# Shaping a minibinder against a Planctomycetia peroxiredoxin

The target was a peroxiredoxin from Planctomycetia, a member of a family of peroxide-reducing enzymes.

Target sequence, possibly one domain of the protein: MNPNASLAPRDSLIPLGAQAPDFVLDTQTRGQTWRLSDHLKSGEAVLSFFPFAFTGVCTSEMQCITAELERLGDRQAQAVGISGDSGPALKAWADQLGLRHTLLSDAHRSVCRAYGLYWPELNVAWRGTVVVGANGRVRWAQKRQIPAAFNPDELLAALA

Starting design, a helical minibinder of 91 residues: HYEYFAEYFDNLSPEDARIVVRDHAQYVLDFEEEDPEGAYRVIRGLYYFYIRSSLARRVIEELIEEEDEEIRRILRRMRRIKRRLRRELNQ

The target's site consisted mostly of loops. It combined nonpolar side chains, including F52, F54, W119, L122 and I146, with more polar stretches around D85–S86, A107–R109 and E121–N123. All structures and outcomes here were computed, and none was checked by experiment.

Each candidate was made from the best design so far, called the reference, and compared with it. Replacements always refer to the binder.

## Helix 2 and the loop before it

The first candidate carried D23R+S54N. Binder D23 had hydrogen-bonded to the side chain and backbone of target S86 and touched A89, close to the like charge of D85. Binder S54 had no consistent partner. For binding to the target, the pair was predicted to be detrimental and was dropped. The variant could not be placed reliably on the target. Losing the S86 bonds may have outweighed any relief of repulsion, although the replacements were not separated.

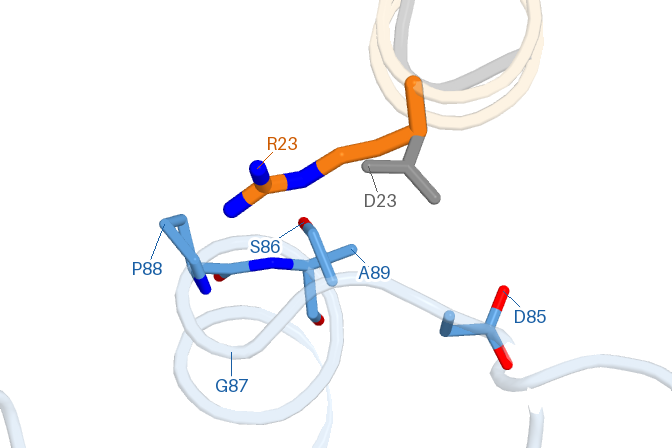
D23R laid onto the earlier design's pose near target D85, S86 and A89, with the old side chain gray, the new one orange and target residues blue. In every panel, a dashed line is a polar contact in that particular model; the text follows the consensus of the predictions, so the two can differ.

Next, L12M changed a binder loop residue that rested against target F54. In the modelled complex, this was a strongly affinity-enhancing change, and it became the reference. M12 touched the same phenylalanine, so the contacts alone did not explain the gain. The flexible, sulfur-containing side chain may have fitted the ring better than branched leucine.

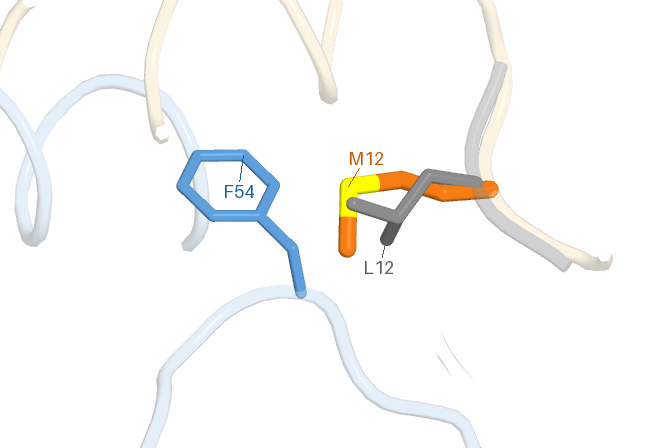
L12M beside target F54.

## Contacts across the binder's helices

Y4L replaced a helix 1 tyrosine that lay against target I146 and P147. The prediction was that it weakened binding, so Y4 stayed. Leucine reached I146 but not P147. Elsewhere, binder V42 met target N123, and binder R41 lost its hydrogen bond to the target's P120 backbone. Leucine probably covered this nonpolar patch less well than the broad tyrosine ring.

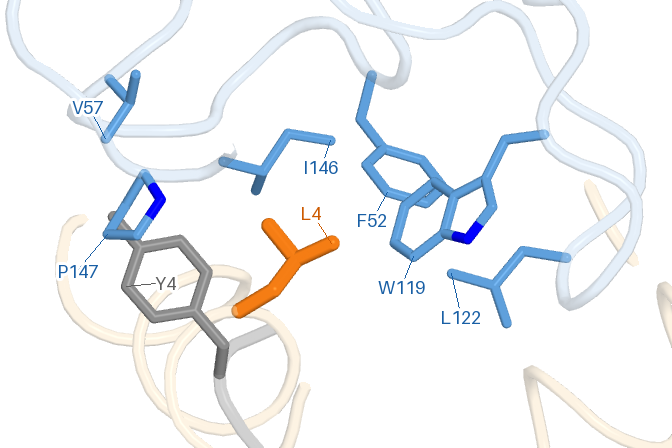
Y4L with target W119, I146 and P147.

D23G+F31I altered both the aspartate bonded to target S86 and a ring lying against target A107 and H108. The computed effect on binding was severely detrimental, and the pair was discarded. No dependable bound arrangement emerged. Glycine lacks a hydrogen-bonding side chain and tends to destabilize helices, while isoleucine lacks a flat face, so either could have contributed.

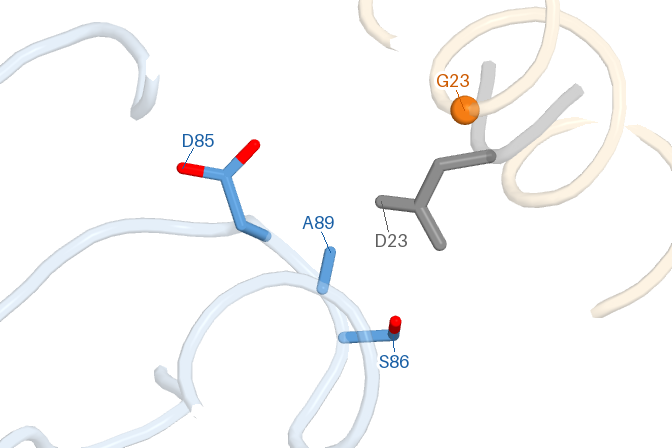
D23G near target D85, S86 and A89.

In D35N+R41P, the original aspartate had only grazed target N123, while the arginine had touched target P120 and bonded to its backbone. The variant was modelled as roughly affinity-neutral and was not kept. N35 remained marginal, and P41 settled against target L122 and N123. This packing may have offset the lost bond, and proline is often tolerated near the start of a helix.

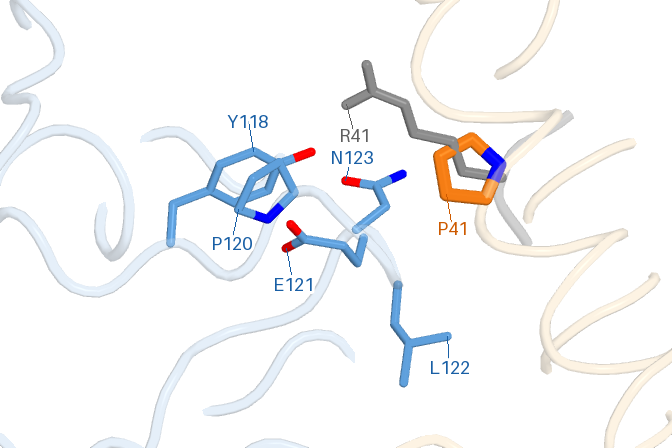
R41P beside the target loop from P120 to N123.

H24R+Y27W changed neighboring turns of helix 2. H24 had touched target F52, and Y27 had leaned on target R109 while hydrogen-bonding to N123. The pair was predicted to strengthen binding and joined M12 in the reference. R24 kept the F52 contact and bonded to the target's L122 backbone, despite the nearby positive charge of R109. W27 lay against R109 and bonded to the target's A107 backbone. Target E121 also gained a hydrogen bond from binder Y2 and a salt bridge with binder R44. Donating bonds to backbone carbonyls plausibly helped, but neither replacement could be credited alone.

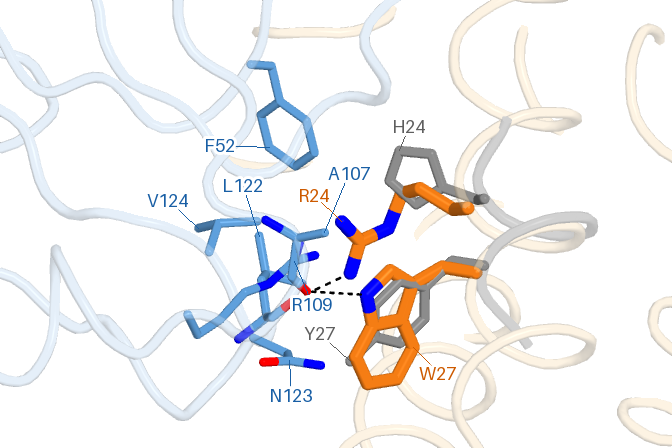
H24R+Y27W among target F52, A107, R109, L122 and N123.

F5V+D23V put valine in place of a ring touching target W119 and L122, and of the aspartate bonded to target S86. For binding, the combination was predicted to be highly detrimental and was rejected. V5 retained its partners and added target F52, whereas V23 touched only target A89. Binder M12 lost target F54, and binder I19 lost A89. The missing S86 bonds were the likelier cause, since every candidate lacking D23 had suffered, though always with a second replacement present.

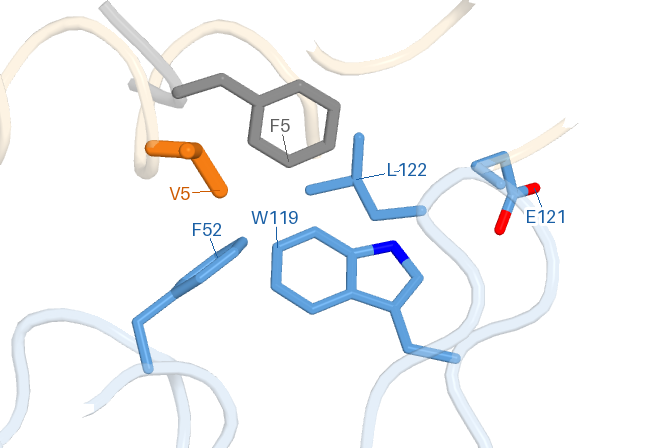
F5V with target F52, W119 and L122.

## Around the target's W119–N123 loop

R41Y exchanged the arginine that touched target P120 and bonded to its backbone. In the computed complex, the change was about affinity-neutral, and R41 remained. Y41 lay against target P120 and E121, and binder D35 formed a salt bridge with target R113. Meanwhile, binder Y2 and R44 lost polar links to E121, as did binder G38 to target N123. Gains and losses appeared to cancel.

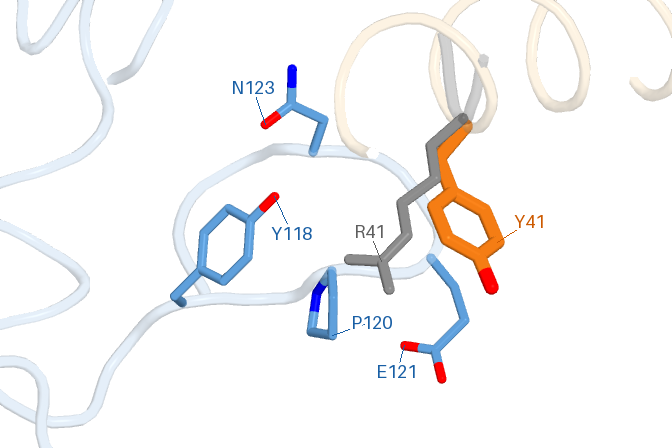
R41Y near target P120, E121 and N123.

F5Y+E34D added a hydroxyl to the ring touching target W119 and L122 and shortened the acid bonded to target H108. The prediction was that binding stayed much the same, so neither was adopted. Y5 kept only L122, and D34 had no lasting contact. The H108 bond therefore seemed to contribute little.

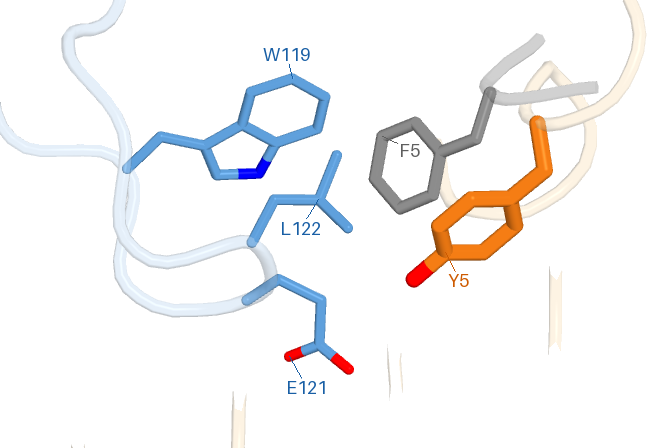
F5Y beside target W119, E121 and L122.

R41H+R44F removed the arginines that bonded to the target's P120 backbone and paired with its E121, respectively. The modelled effect on binding was essentially neutral, and the reference stood. H41 touched P120 and E121, F44 found no regular partner, and binder D35 again paired with target R113. Positive charge on this face of helix 3 appeared dispensable.

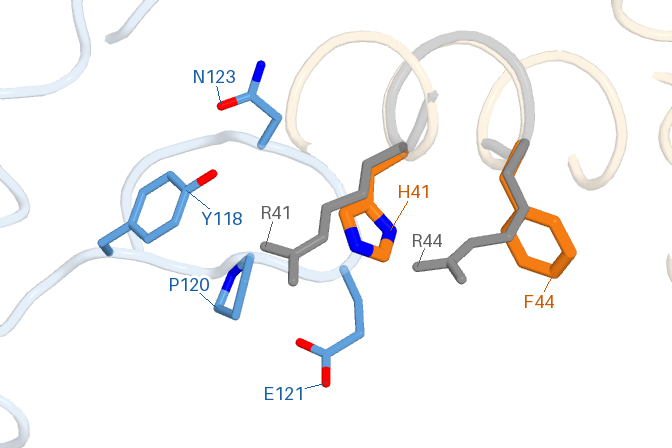
R41H+R44F with target P120, E121 and N123.

Y4W+R24L came next. In this reference, Y4 touched target W119 and I146, while R24 touched target F52 and bonded to the L122 backbone. The variant was predicted to be affinity-reducing and was set aside. W4 reached target I146 and P147, but L24 made no steady contact, and binder Y2 and R44 lost their polar links to target E121. Leucine may have lacked the reach and bonding ability of arginine, although a poor tryptophan fit was also possible.

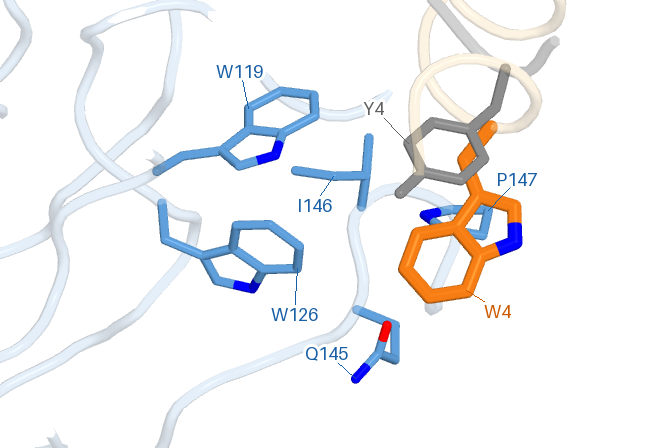
Y4W near target W119, I146 and P147.

F5G removed the side chain resting on target W119 and L122 altogether. Binding was predicted to be nearly unchanged, and F5 was retained. Glycine merely brushed those residues, while binder Y8 gained contact with target P51. The ring was evidently not essential, which strengthened the suspicion that D23V had caused the decline with F5V+D23V.

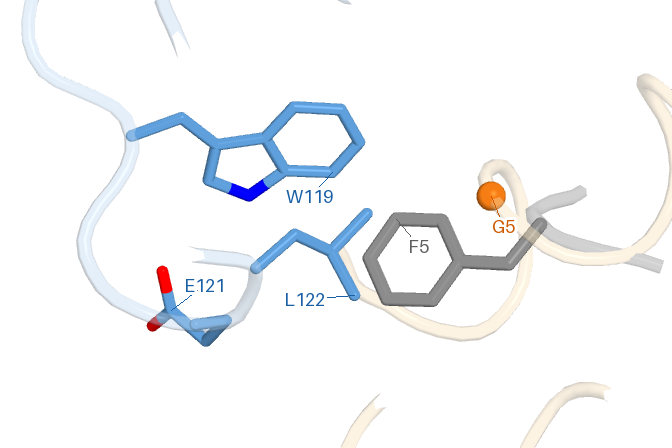
F5G beside target W119, E121 and L122.

## Along helix 2

F31Y added a hydroxyl to the ring lying against target A107 and H108. For binding to the target, it was computed to be about neutral and was not carried forward. Y31 kept both contacts, although binder R44 lost its salt bridge with target E121. Either aromatic ring seemed to suit this surface.

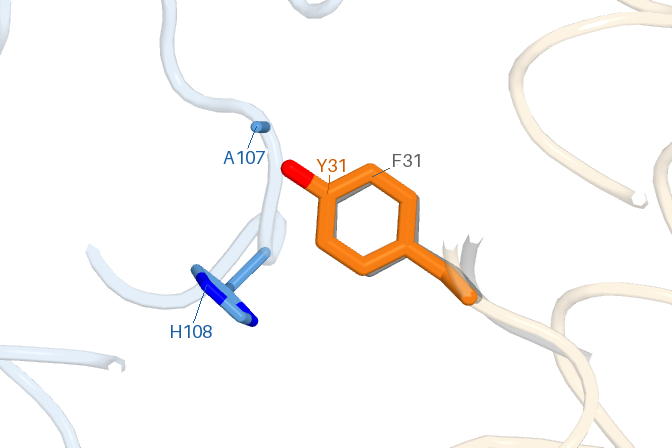
F31Y with target A107 and H108.

D16I replaced an aspartate that touched target F54 and hydrogen-bonded to Q96. In the modelled complex, this was a sharply affinity-reducing change, so D16 stayed. Isoleucine touched both partners but could not form the bond. Binder I19 lost F54, and binder R24 traded its bond to the target's L122 backbone for a salt bridge with D85. These distant changes suggested that D16 helped position the whole helix.

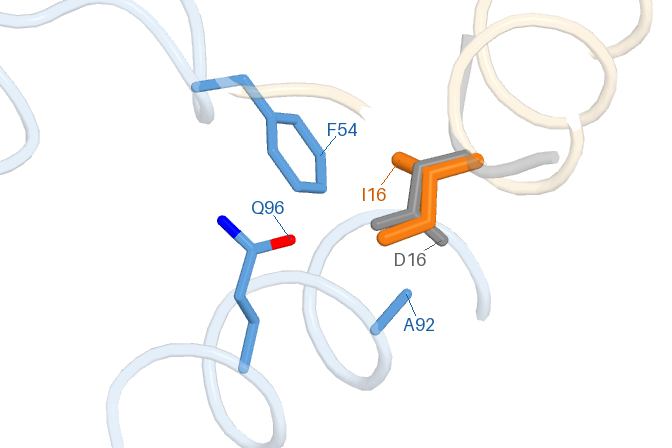
D16I near target F54, A92 and Q96, with the old binder laid onto the new pose.

Y2R+W27E introduced charges in helices 1 and 2. Y2 had touched and bonded to target E121, while W27 had covered target R109 and bonded to the A107 backbone. The prediction was that binding weakened greatly, and the pair was dropped. R2 had no stable partner. E27 formed a salt bridge with R109, as did binder R24 with target D85, but binder D16, I19 and V20 lost interactions with target Q96, A89 and F54, respectively. The new charge pairs apparently could not compensate for a disturbed helix 2.

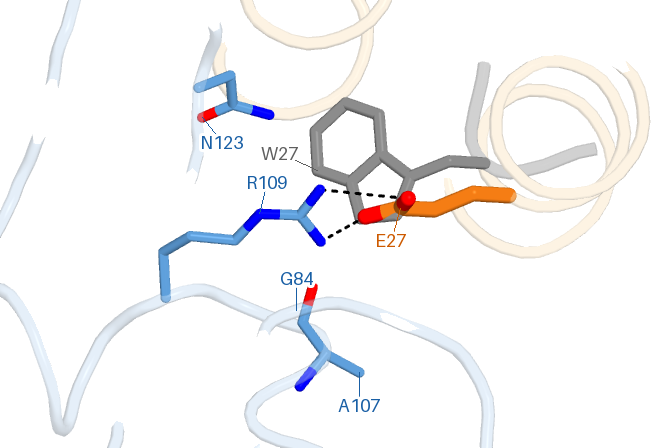
W27E with target A107, R109 and N123.

## Helix 1 and the amino terminus

H1G+Y8E changed a terminal histidine with no regular partner and a tyrosine lying against target F52 and T55. For binding, the pair was predicted to be beneficial, and both entered the reference. G1 only skimmed target W119. E8 kept T55 and hydrogen-bonded to the target's G56 backbone, while binder F5 also reached T55. Target E121 lost a hydrogen bond with binder Y2 and its salt bridge with binder R44. A carboxylate suits an exposed backbone amide, making E8 a plausible contributor, though its effect was not isolated.

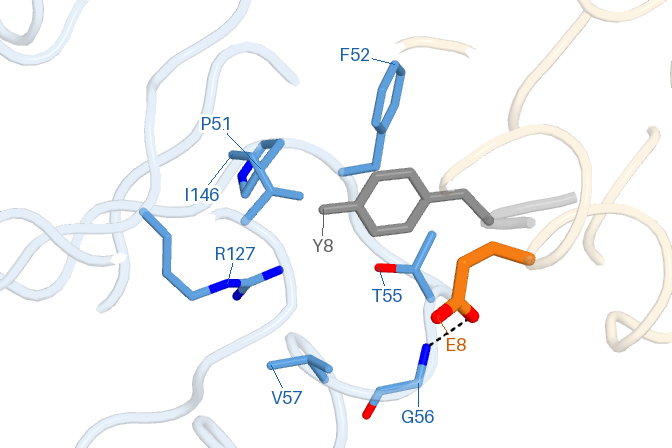
Y8E among target F52, T55 and G56.

In Y2R+L55R, the tyrosine had touched target E121 and L122 and bonded to the E121 backbone, while the helix 4 leucine had no persistent contact. The variant was modelled as roughly affinity-neutral and was not adopted. R2 formed a salt bridge with E121 and still touched L122, and binder R55 remained unengaged. This tolerance pointed to W27E as the likelier burden in Y2R+W27E, although the reference had since changed.

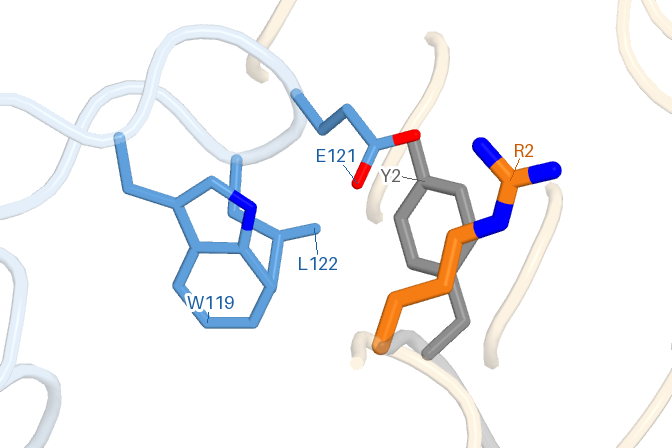
Y2R beside target W119, E121 and L122.

## The interface as a whole

The best design carried H1G+Y8E+L12M+H24R+Y27W. It was predicted to bind far better than the starting design, with a confidently modelled interface.

Final sequence: GYEYFAEEFDNMSPEDARIVVRDRAQWVLDFEEEDPEGAYRVIRGLYYFYIRSSLARRVIEELIEEEDEEIRRILRRMRRIKRRLRRELNQ

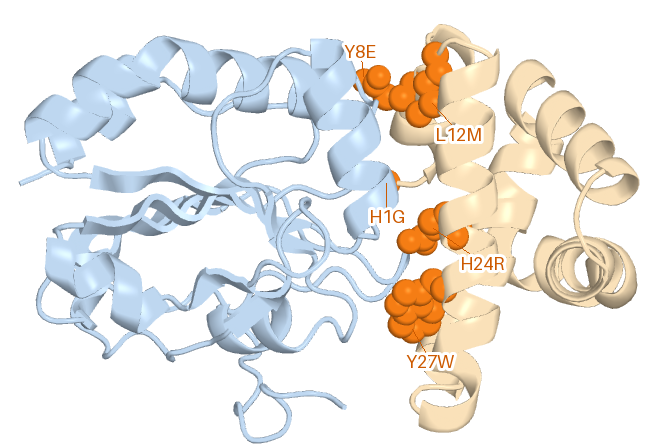
The whole final complex, with the target pale blue, the binder pale orange and side chains that differ from the start as orange spheres.

The predictions favored an interface carried by helix 2 and the loop before it. Target F54 was best served by methionine at binder position 12, alongside nonpolar I19 and V20. Aspartates at binder positions 16 and 23 supplied hydrogen bonds to target Q96 and S86, with the cleaner evidence for D16. Binder E8, R24 and W27, all introduced in paired replacements, offered side chains able to bond to the target's backbone. Tyrosine was preferred at binder position 4, and either phenylalanine or tyrosine served at 31. Binder positions 5, 34, 41 and 44 tolerated change despite touching the target.

The predictions argued against replacing D16 or D23, shrinking Y4 to leucine and, less certainly, giving up R24 or W27. New salt bridges were no dependable route to higher computed affinity, which tended to accompany close packing and well-placed hydrogen bonds.